Client: Which surface of the target does this binder cover? The target is a carbohydrate kinase PfkB domain-containing protein from a Candidatus Acetothermia bacterium, possibly just one domain of it.

Target sequence: MAGLPAKSEQEIIQAGQHALDKGVEICLISHDITGDLLITRDGVWDLQARVPLSKFKNLVGADDALVGAFLYRLSEGDDVLEAVRFGMAAAIASAEIEPKMCLSKPAIELEMEQVEIVRKEGG

Starting minibinder, 67 residues: GINVLRIYRDKGGLPKFRKPPDFEDENSAVYVVHKGEVVEVKSEEELEEKVKKYPDSTVFYVETESV

A model of the two together, with the target as the first chain:
Amino acid sequence: MAGLPAKSEQEIIQAGQHALDKGVEICLISHDITGDLLITRDGVWDLQARVPLSKFKNLVGADDALVGAFLYRLSEGDDVLEAVRFGMAAAIASAEIEPKMCLSKPAIELEMEQVEIVRKEGG
Amino acid sequence: GINVLRIYRDKGGLPKFRKPPDFEDENSAVYVVHKGEVVEVKSEEELEEKVKKYPDSTVFYVETESV
Repeated sequence: MAGLPAKSEQEIIQAGQHALDKGVEICLISHDITGDLLITRDGVWDLQARVPLSKFKNLVGADDALVGAFLYRLSEGDDVLEAVRFGMAAAIASAEIEPKMCLSKPAIELEMEQVEIVRKEGG
Repeated sequence: GINVLRIYRDKGGLPKFRKPPDFEDENSAVYVVHKGEVVEVKSEEELEEKVKKYPDSTVFYVETESV
């Protein structure tokens, strides 16, 4: 084997689907520098931030912004795709400025159009 | 950063037969969400307190993994 192999997209999807079989409801996996895979029993989606990496100034707190915004929308009963769009938008907004306690909802909403969601065939 | 998030969701009222969360695992987190406020709880006692106070809350069990 040529060193430690990076997991292929299909291996990542299979790992997420195995987690669902064990009771996980939602699996969100980073698989490249700007993209995540969302894996649920309803399907698999590729999520891409359409923002040049040069626009990111500070990644500290971006993961927390994603999680907080995502869980907030899920708790409201929102569709999982709209909730994850909001979560990724929050991460983008956080990365473009210094992280603070809470991002404003309008700032997050402006970034939602930068999130591309594409359904994957393997889902 | 976070490479993998695994999320379990439950409604208020503690799940009596779900796998207990590992509050000592830094790759695990438990959040109680009530009226749009997302609060991480750090112990089983805190979780029980929040759920009793807010029976309409949503509890998220989140596992992270770096790859």

Consultant: It covers the edge of a target strand and the helix beside it. The binder's first strand pairs with target residues Glu25 to Ser30 through backbone hydrogen bonds, while side chains from its sheet rest on the target helix from Val67 to Ser75. All structures and binding changes here are computed rather than measured. Each step is compared with the parent sequence, meaning the best design so far.

Client: Would you expect Phe60→Leu to help the binder engage the target?

Consultant: No, it is predicted to hinder engagement. Phe60, on the binder's fourth strand, lies against target Leu71, Leu74 and Ser75. Leucine is also hydrophobic, but may be too small to cover that patch. The variant cannot be placed reliably on the target, so its contacts are unknown.

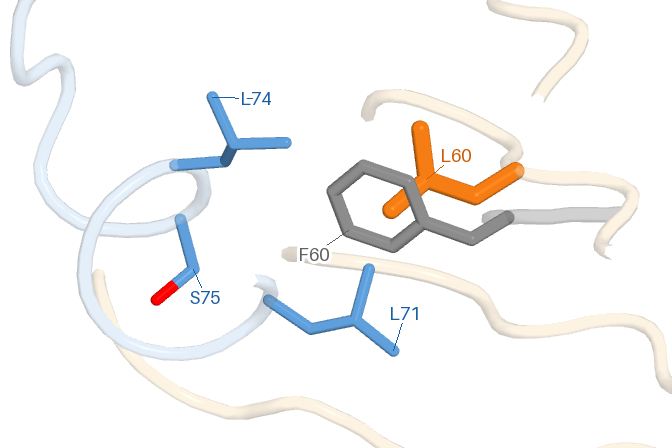
Phe60→Leu is shown with the old side chain gray, the new one orange, and target Leu71, Leu74 and Ser75 blue. Throughout, dashed lines are the polar contacts of just the one model drawn; some don't hold up in repeat predictions, and the text doesn't count them.

Client: Does Val33→Gln gain or lose affinity compared with the parent sequence?

Consultant: It loses predicted affinity. Val33, on the binder's second strand, touches target Ser75. Glutamine keeps that contact and adds a hydrogen bond to the serine, which perhaps fails to repay the cost of taking an amide out of water.

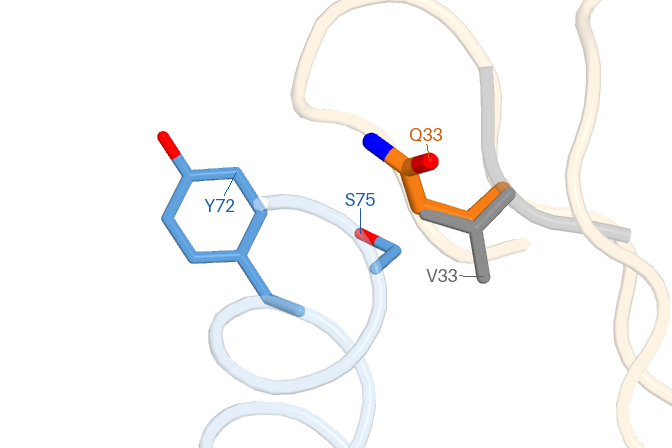
Val33→Gln appears beside target Tyr72 and Ser75.

Client: If Val4→Pro were the only difference, would binding remain the same?

Consultant: No, modelled binding falls sharply. Binder Val4 sits in the pairing strand, against target Ile29, and the proline variant has no dependable bound arrangement. Proline lacks a backbone NH and restricts the chain's angles, so it probably distorts the strand.

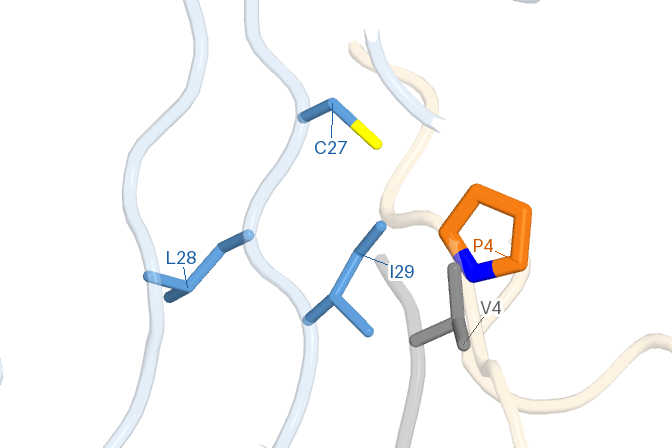
Val4→Pro is drawn with target Cys27, Leu28 and Ile29.

Client: Suppose Phe60→Tyr were present. Would this become a poorer binder?

Consultant: Yes, a poorer one in the prediction. Tyrosine still meets target Leu71 and Leu74, but no longer Ser75. Binder Val38 picks up target Leu71, while binder Arg9 loses its hydrogen bond to the backbone of target Leu74. The extra hydroxyl may unsettle a close fit.

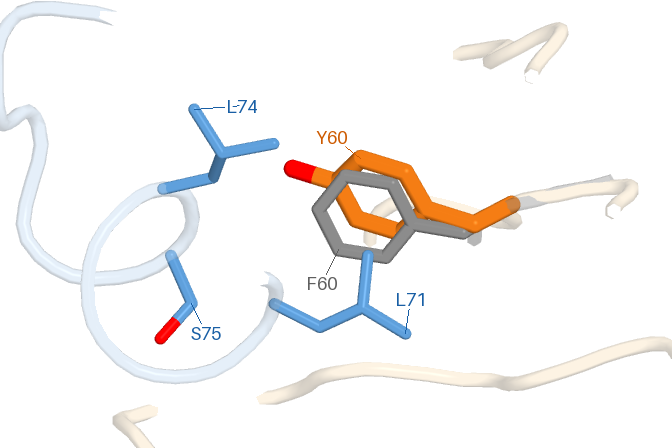
Phe60→Tyr is shown near target Leu71, Leu74 and Ser75.

Client: How does Thr58→Ile change binding?

Consultant: It leaves computed binding about as it is. Thr58, on the binder's fourth strand, only grazes target Ser75, and isoleucine makes fuller contact. Extra hydrocarbon against a small polar residue seems to offer little, and the parent sequence keeps threonine.

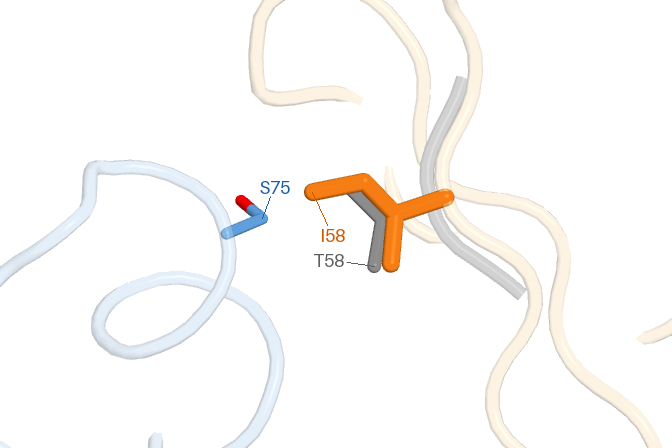
Thr58→Ile appears with target Ser75.

Client: Is Gly1→Phe tolerated without loss of affinity?

Consultant: Yes, predicted affinity is essentially unchanged. The binder's terminal glycine brushes target Asp63, whereas phenylalanine rests on target Ala62. Binder Ile2 and Leu5 also gain contacts with target Leu66 and Phe70, respectively. Why this added packing brings no benefit is unclear, and the mutation is not kept.

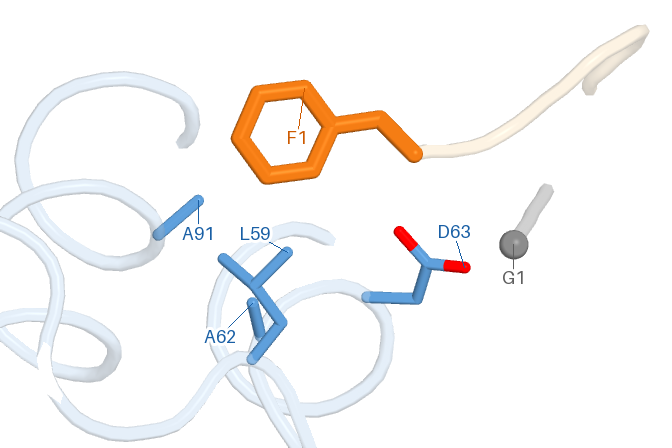
Gly1→Phe is shown with target Leu59, Ala62, Asp63 and Ala91, the old binder overlaid on the new pose.

Client: Would you expect Phe60→Ile to help?

Consultant: No, it is expected to weaken binding. Isoleucine retains target Leu71 but gives up the ring's contacts with Leu74 and Ser75. Binder Arg9 loses its bond to target Leu74 and binder Val38 leaves target Tyr72, although the backbone of binder Gly36 now bonds to target Ser75. Together with leucine and tyrosine, this suggests that phenylalanine's particular shape matters.

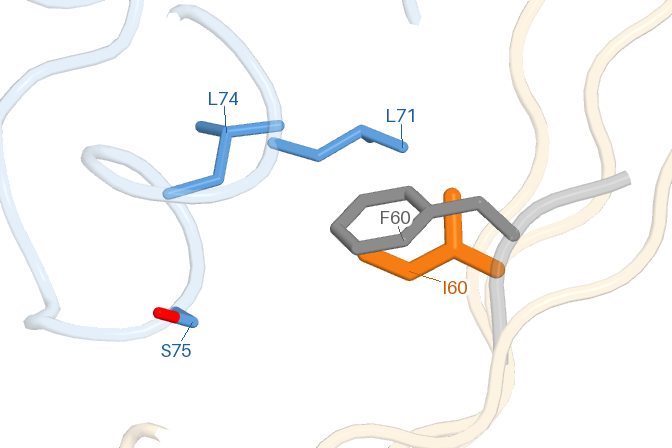
Phe60→Ile is drawn beside target Leu71, Leu74 and Ser75.

Client: Does the Gly12→Asn variant gain or lose affinity?

Consultant: It is predicted to lose affinity. Binder Gly12 lies in a loop with no lasting target contact, and the variant's placement is uncertain, so contacts do not explain this. The loop may need a backbone shape that glycine adopts more easily.

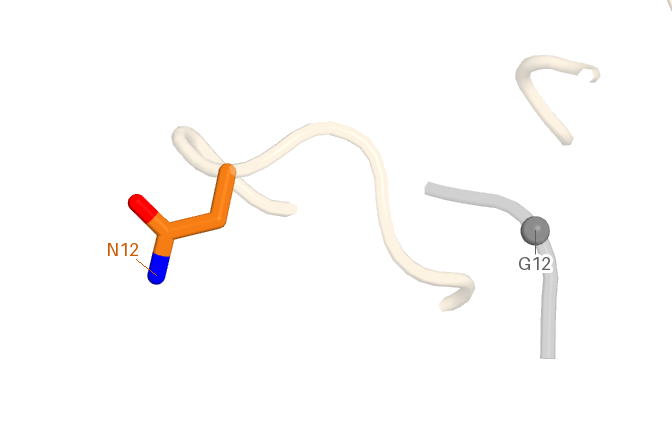
Gly12→Asn is shown with the variant overlaid on the earlier pose and no target residue close enough to draw.

Client: If Arg18→Lys were the only difference, would binding stay the same?

Consultant: No, computed binding increases, and this becomes the parent sequence. Arginine in this binder loop makes no consistent target contact, while lysine just reaches target Gly23. Binder Ile7 also gains packing against target Ile26. Since the charge is conserved, a subtle change in fit is the likelier cause.

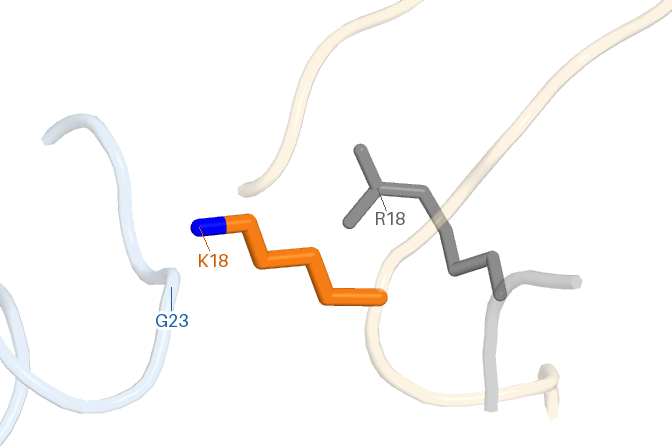
Arg18→Lys appears near target Gly23.

Client: Suppose the next step introduces Tyr31→Asp. Would the binder be poorer?

Consultant: Yes, far poorer by prediction. Tyr31, on the binder's second strand, covers target Val67 and Leu71. With aspartate, no trustworthy pose emerges. A short, charged side chain presumably makes a bad partner for that hydrophobic surface, and it may also destabilize the strand.

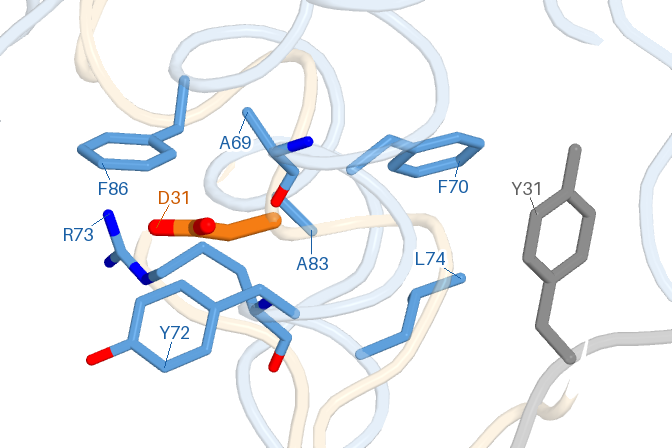
Tyr31→Asp is shown with target Ala69, Phe70, Tyr72, Arg73, Leu74, Ala83 and Phe86, the variant overlaid on the earlier pose.

Client: Briefly, what does Ile2→Gly do to binding?

Consultant: It boosts modelled binding and is carried forward alongside Lys18. In the parent sequence, Ile2 leans on target His31 from the binder's opening loop, whereas glycine only skims target Ser30 and His31. Reduced contact does not itself explain a gain, but a flexible residue might let the adjoining strand settle better.

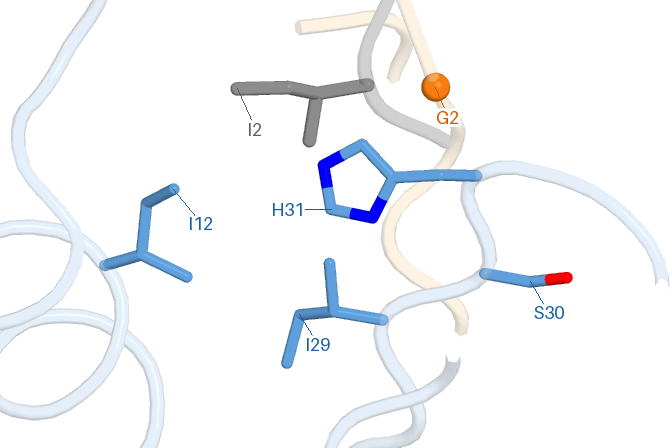
Ile2→Gly is drawn with target Ile12, Ile29, Ser30 and His31.

Client: Is Val4→Glu tolerated without loss of affinity?

Consultant: No, predicted affinity drops steeply. Glutamate touches target Ile29 as valine does, and binder Asn3 even gains a backbone hydrogen bond to target Ser30. The likely trouble is a charge placed against a nonpolar surface, along with the loss of valine's preference for strands.

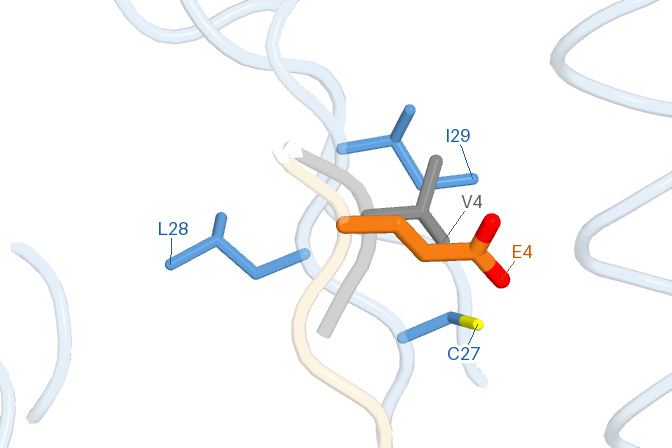
Val4→Glu appears beside target Cys27, Leu28 and Ile29.

Client: Would you expect Val4→Met/Val67→Leu in the binder to help engagement?

Consultant: Yes, the pair is predicted to help, and both join the parent sequence. Met4 keeps valine's contact with target Ile29 and extends to Ile12, Ala15 and Gly16 on another target helix. At the binder's tail, Leu67 meets target Ile12, where valine has no stable contact. Binder Arg6 also gains target Ala19. Longer hydrophobic side chains appear to recruit new surface, though this step cannot divide the credit between them.

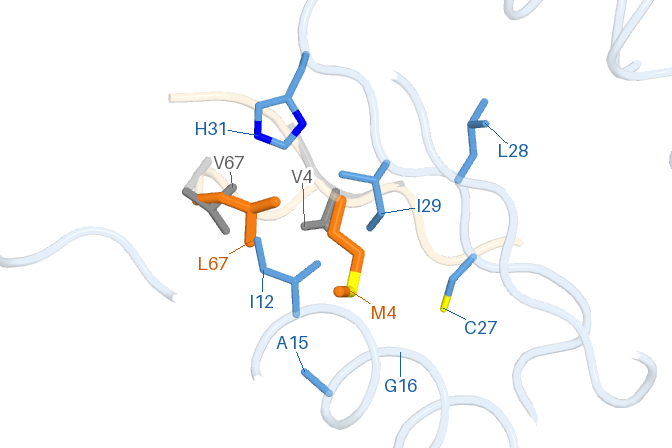
Val4→Met/Val67→Leu is shown with target Ile12, Ala15, Gly16, Cys27, Leu28, Ile29 and His31.

Client: Does Phe60→Tyr/Glu65→Asp gain or lose affinity?

Consultant: It loses a great deal of computed affinity. On the binder's fourth strand, Phe60 covers target Leu71, Leu74 and Ser75, and Glu65 forms a salt bridge with target Lys7. The variant has no reliable placement. Tyrosine alone is unfavorable in the earlier step, and the shorter aspartate might miss the lysine, but its share is unknown.

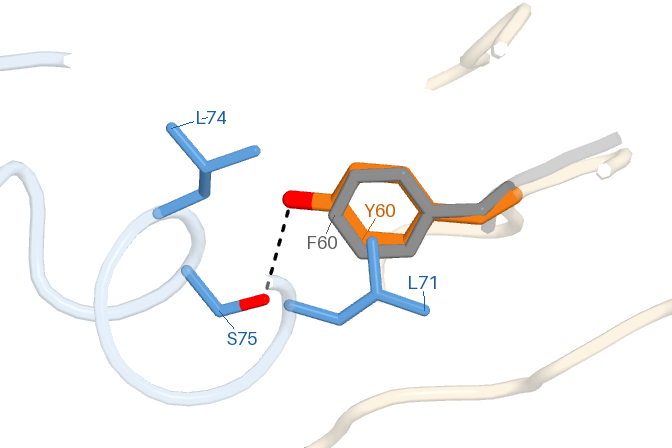
Phe60→Tyr is drawn with target Leu71, Leu74 and Ser75.

Client: If Tyr8→Leu/Lys18→Ala were the only changes, would binding remain the same?

Consultant: No, it is expected to decrease greatly. Binder Tyr8, in the pairing strand, lies over target Gly23 and Val24, and binder Lys18 now rests on that glycine too. Leucine merely brushes target Gly23 through Glu25, and alanine has no persistent contact. Binder Met4 loses target Ile12, although binder Asn3 gains a backbone bond to target Ser30. Uncovering the target loop probably hurts, through either mutation or both.

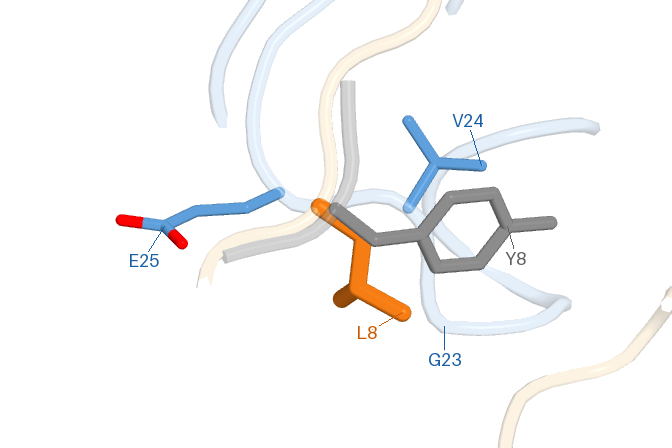
Tyr8→Leu appears with target Gly23, Val24 and Glu25.

Client: Suppose Thr58→Leu/Leu67→Lys were present. Would binding suffer?

Consultant: Yes, severely in the prediction. Binder Thr58 now sits against target Ser75 and binder Leu67 against target Ile12, and neither replacement holds its contact. Binder Met4 also leaves target Ile12, Ala15 and Gly16. New hydrogen bonds from binder Asn3 and packing of binder Leu5 on target Leu28 do not compensate. Lysine may disrupt the hydrophobic cluster, but neither mutation is tested alone.

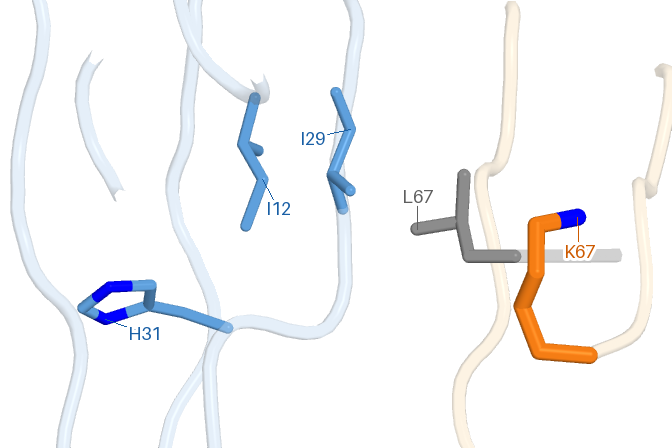
Leu67→Lys is shown near target Ile12, Ile29 and His31.

Client: How does Met4→Arg change binding?

Consultant: It strongly erodes modelled binding. Arginine keeps target Ile29 but loses methionine's reach to Ile12, Ala15 and Gly16, and brings positive charge near target Lys7. That lysine's salt bridge with binder Glu65 disappears, as do binder Ile7's packing on target Ile26 and binder Arg9's bond to target Leu74, despite gains at binder Asn3 and Leu5. Given the glutamate result, this site seems to disfavor either charge.

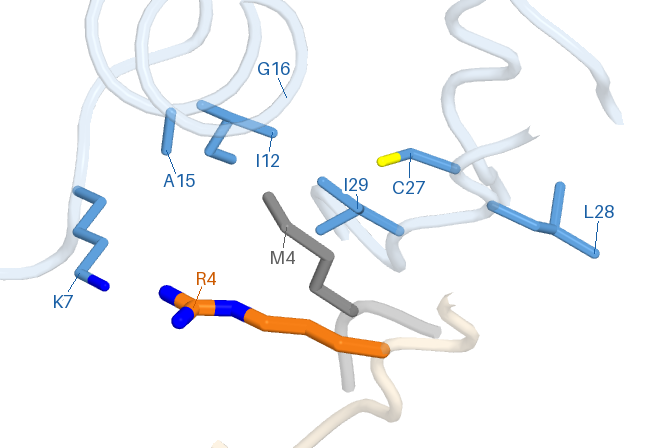
Met4→Arg is drawn with target Lys7, Ile12, Ala15, Gly16, Cys27, Leu28 and Ile29.

Client: Is Gly36→Met tolerated without loss of affinity?

Consultant: No, the predicted loss is large. Gly36, in a binder loop, lightly touches target Tyr72, while methionine finds no steady partner. The binder shifts, and its Met4 loses target Ile12, Ala15 and Gly16. A bulky side chain may reshape the turn and so disturb distant packing.

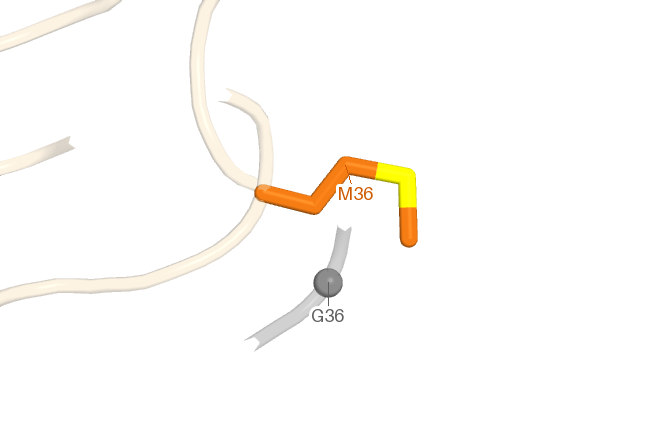
Gly36→Met is shown with the old binder overlaid on the new pose and no target residue close enough to draw.

Client: Which design comes out best overall?

Consultant: The one carrying Ile2→Gly/Val4→Met/Arg18→Lys/Val67→Leu. It is predicted to bind far better than the starting design, with a confidently modelled interface.

Its sequence: GGNMLRIYRDKGGLPKFKKPPDFEDENSAVYVVHKGEVVEVKSEEELEEKVKKYPDSTVFYVETESL

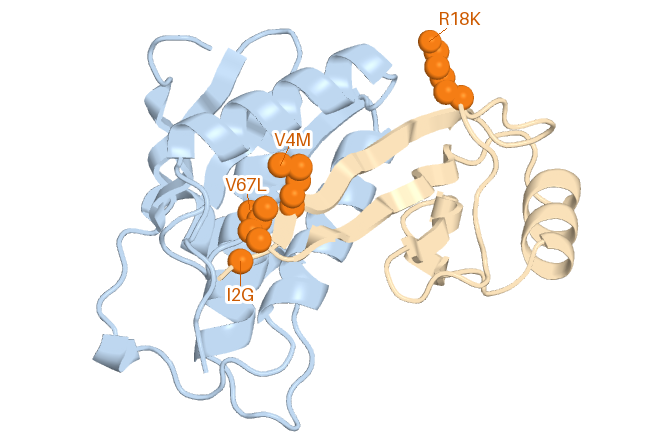
The whole final complex is shown with the target pale blue, the binder pale orange and the side chains that differ from the start as orange spheres.

Client: So what does this target want from a binder?

Consultant: The predictions favor an intact pairing strand, with binder Asn3, Leu5 and Ile7 bonding to the target backbone between Glu25 and Ser30, flanked by hydrophobic packing. On one side, binder Ile7, Tyr31 and Phe60 gather around target Leu71, with phenylalanine preferred at position 60 and valine over glutamine at nearby 33. On the other, the long nonpolar side chains of binder Met4 and Leu67 reach target Ile12.

Around the rim, the favored design has Tyr8 and Lys18 over target Gly23, and its Arg9 and Glu65 form salt bridges with target Glu25 and Lys7. The predictions also favor glycine at binder loop positions 2, 12 and 36. They argue against proline or charge at binder position 4, aspartate at 31, and leucine, isoleucine or tyrosine at 60, and against assuming that an added contact will raise predicted affinity.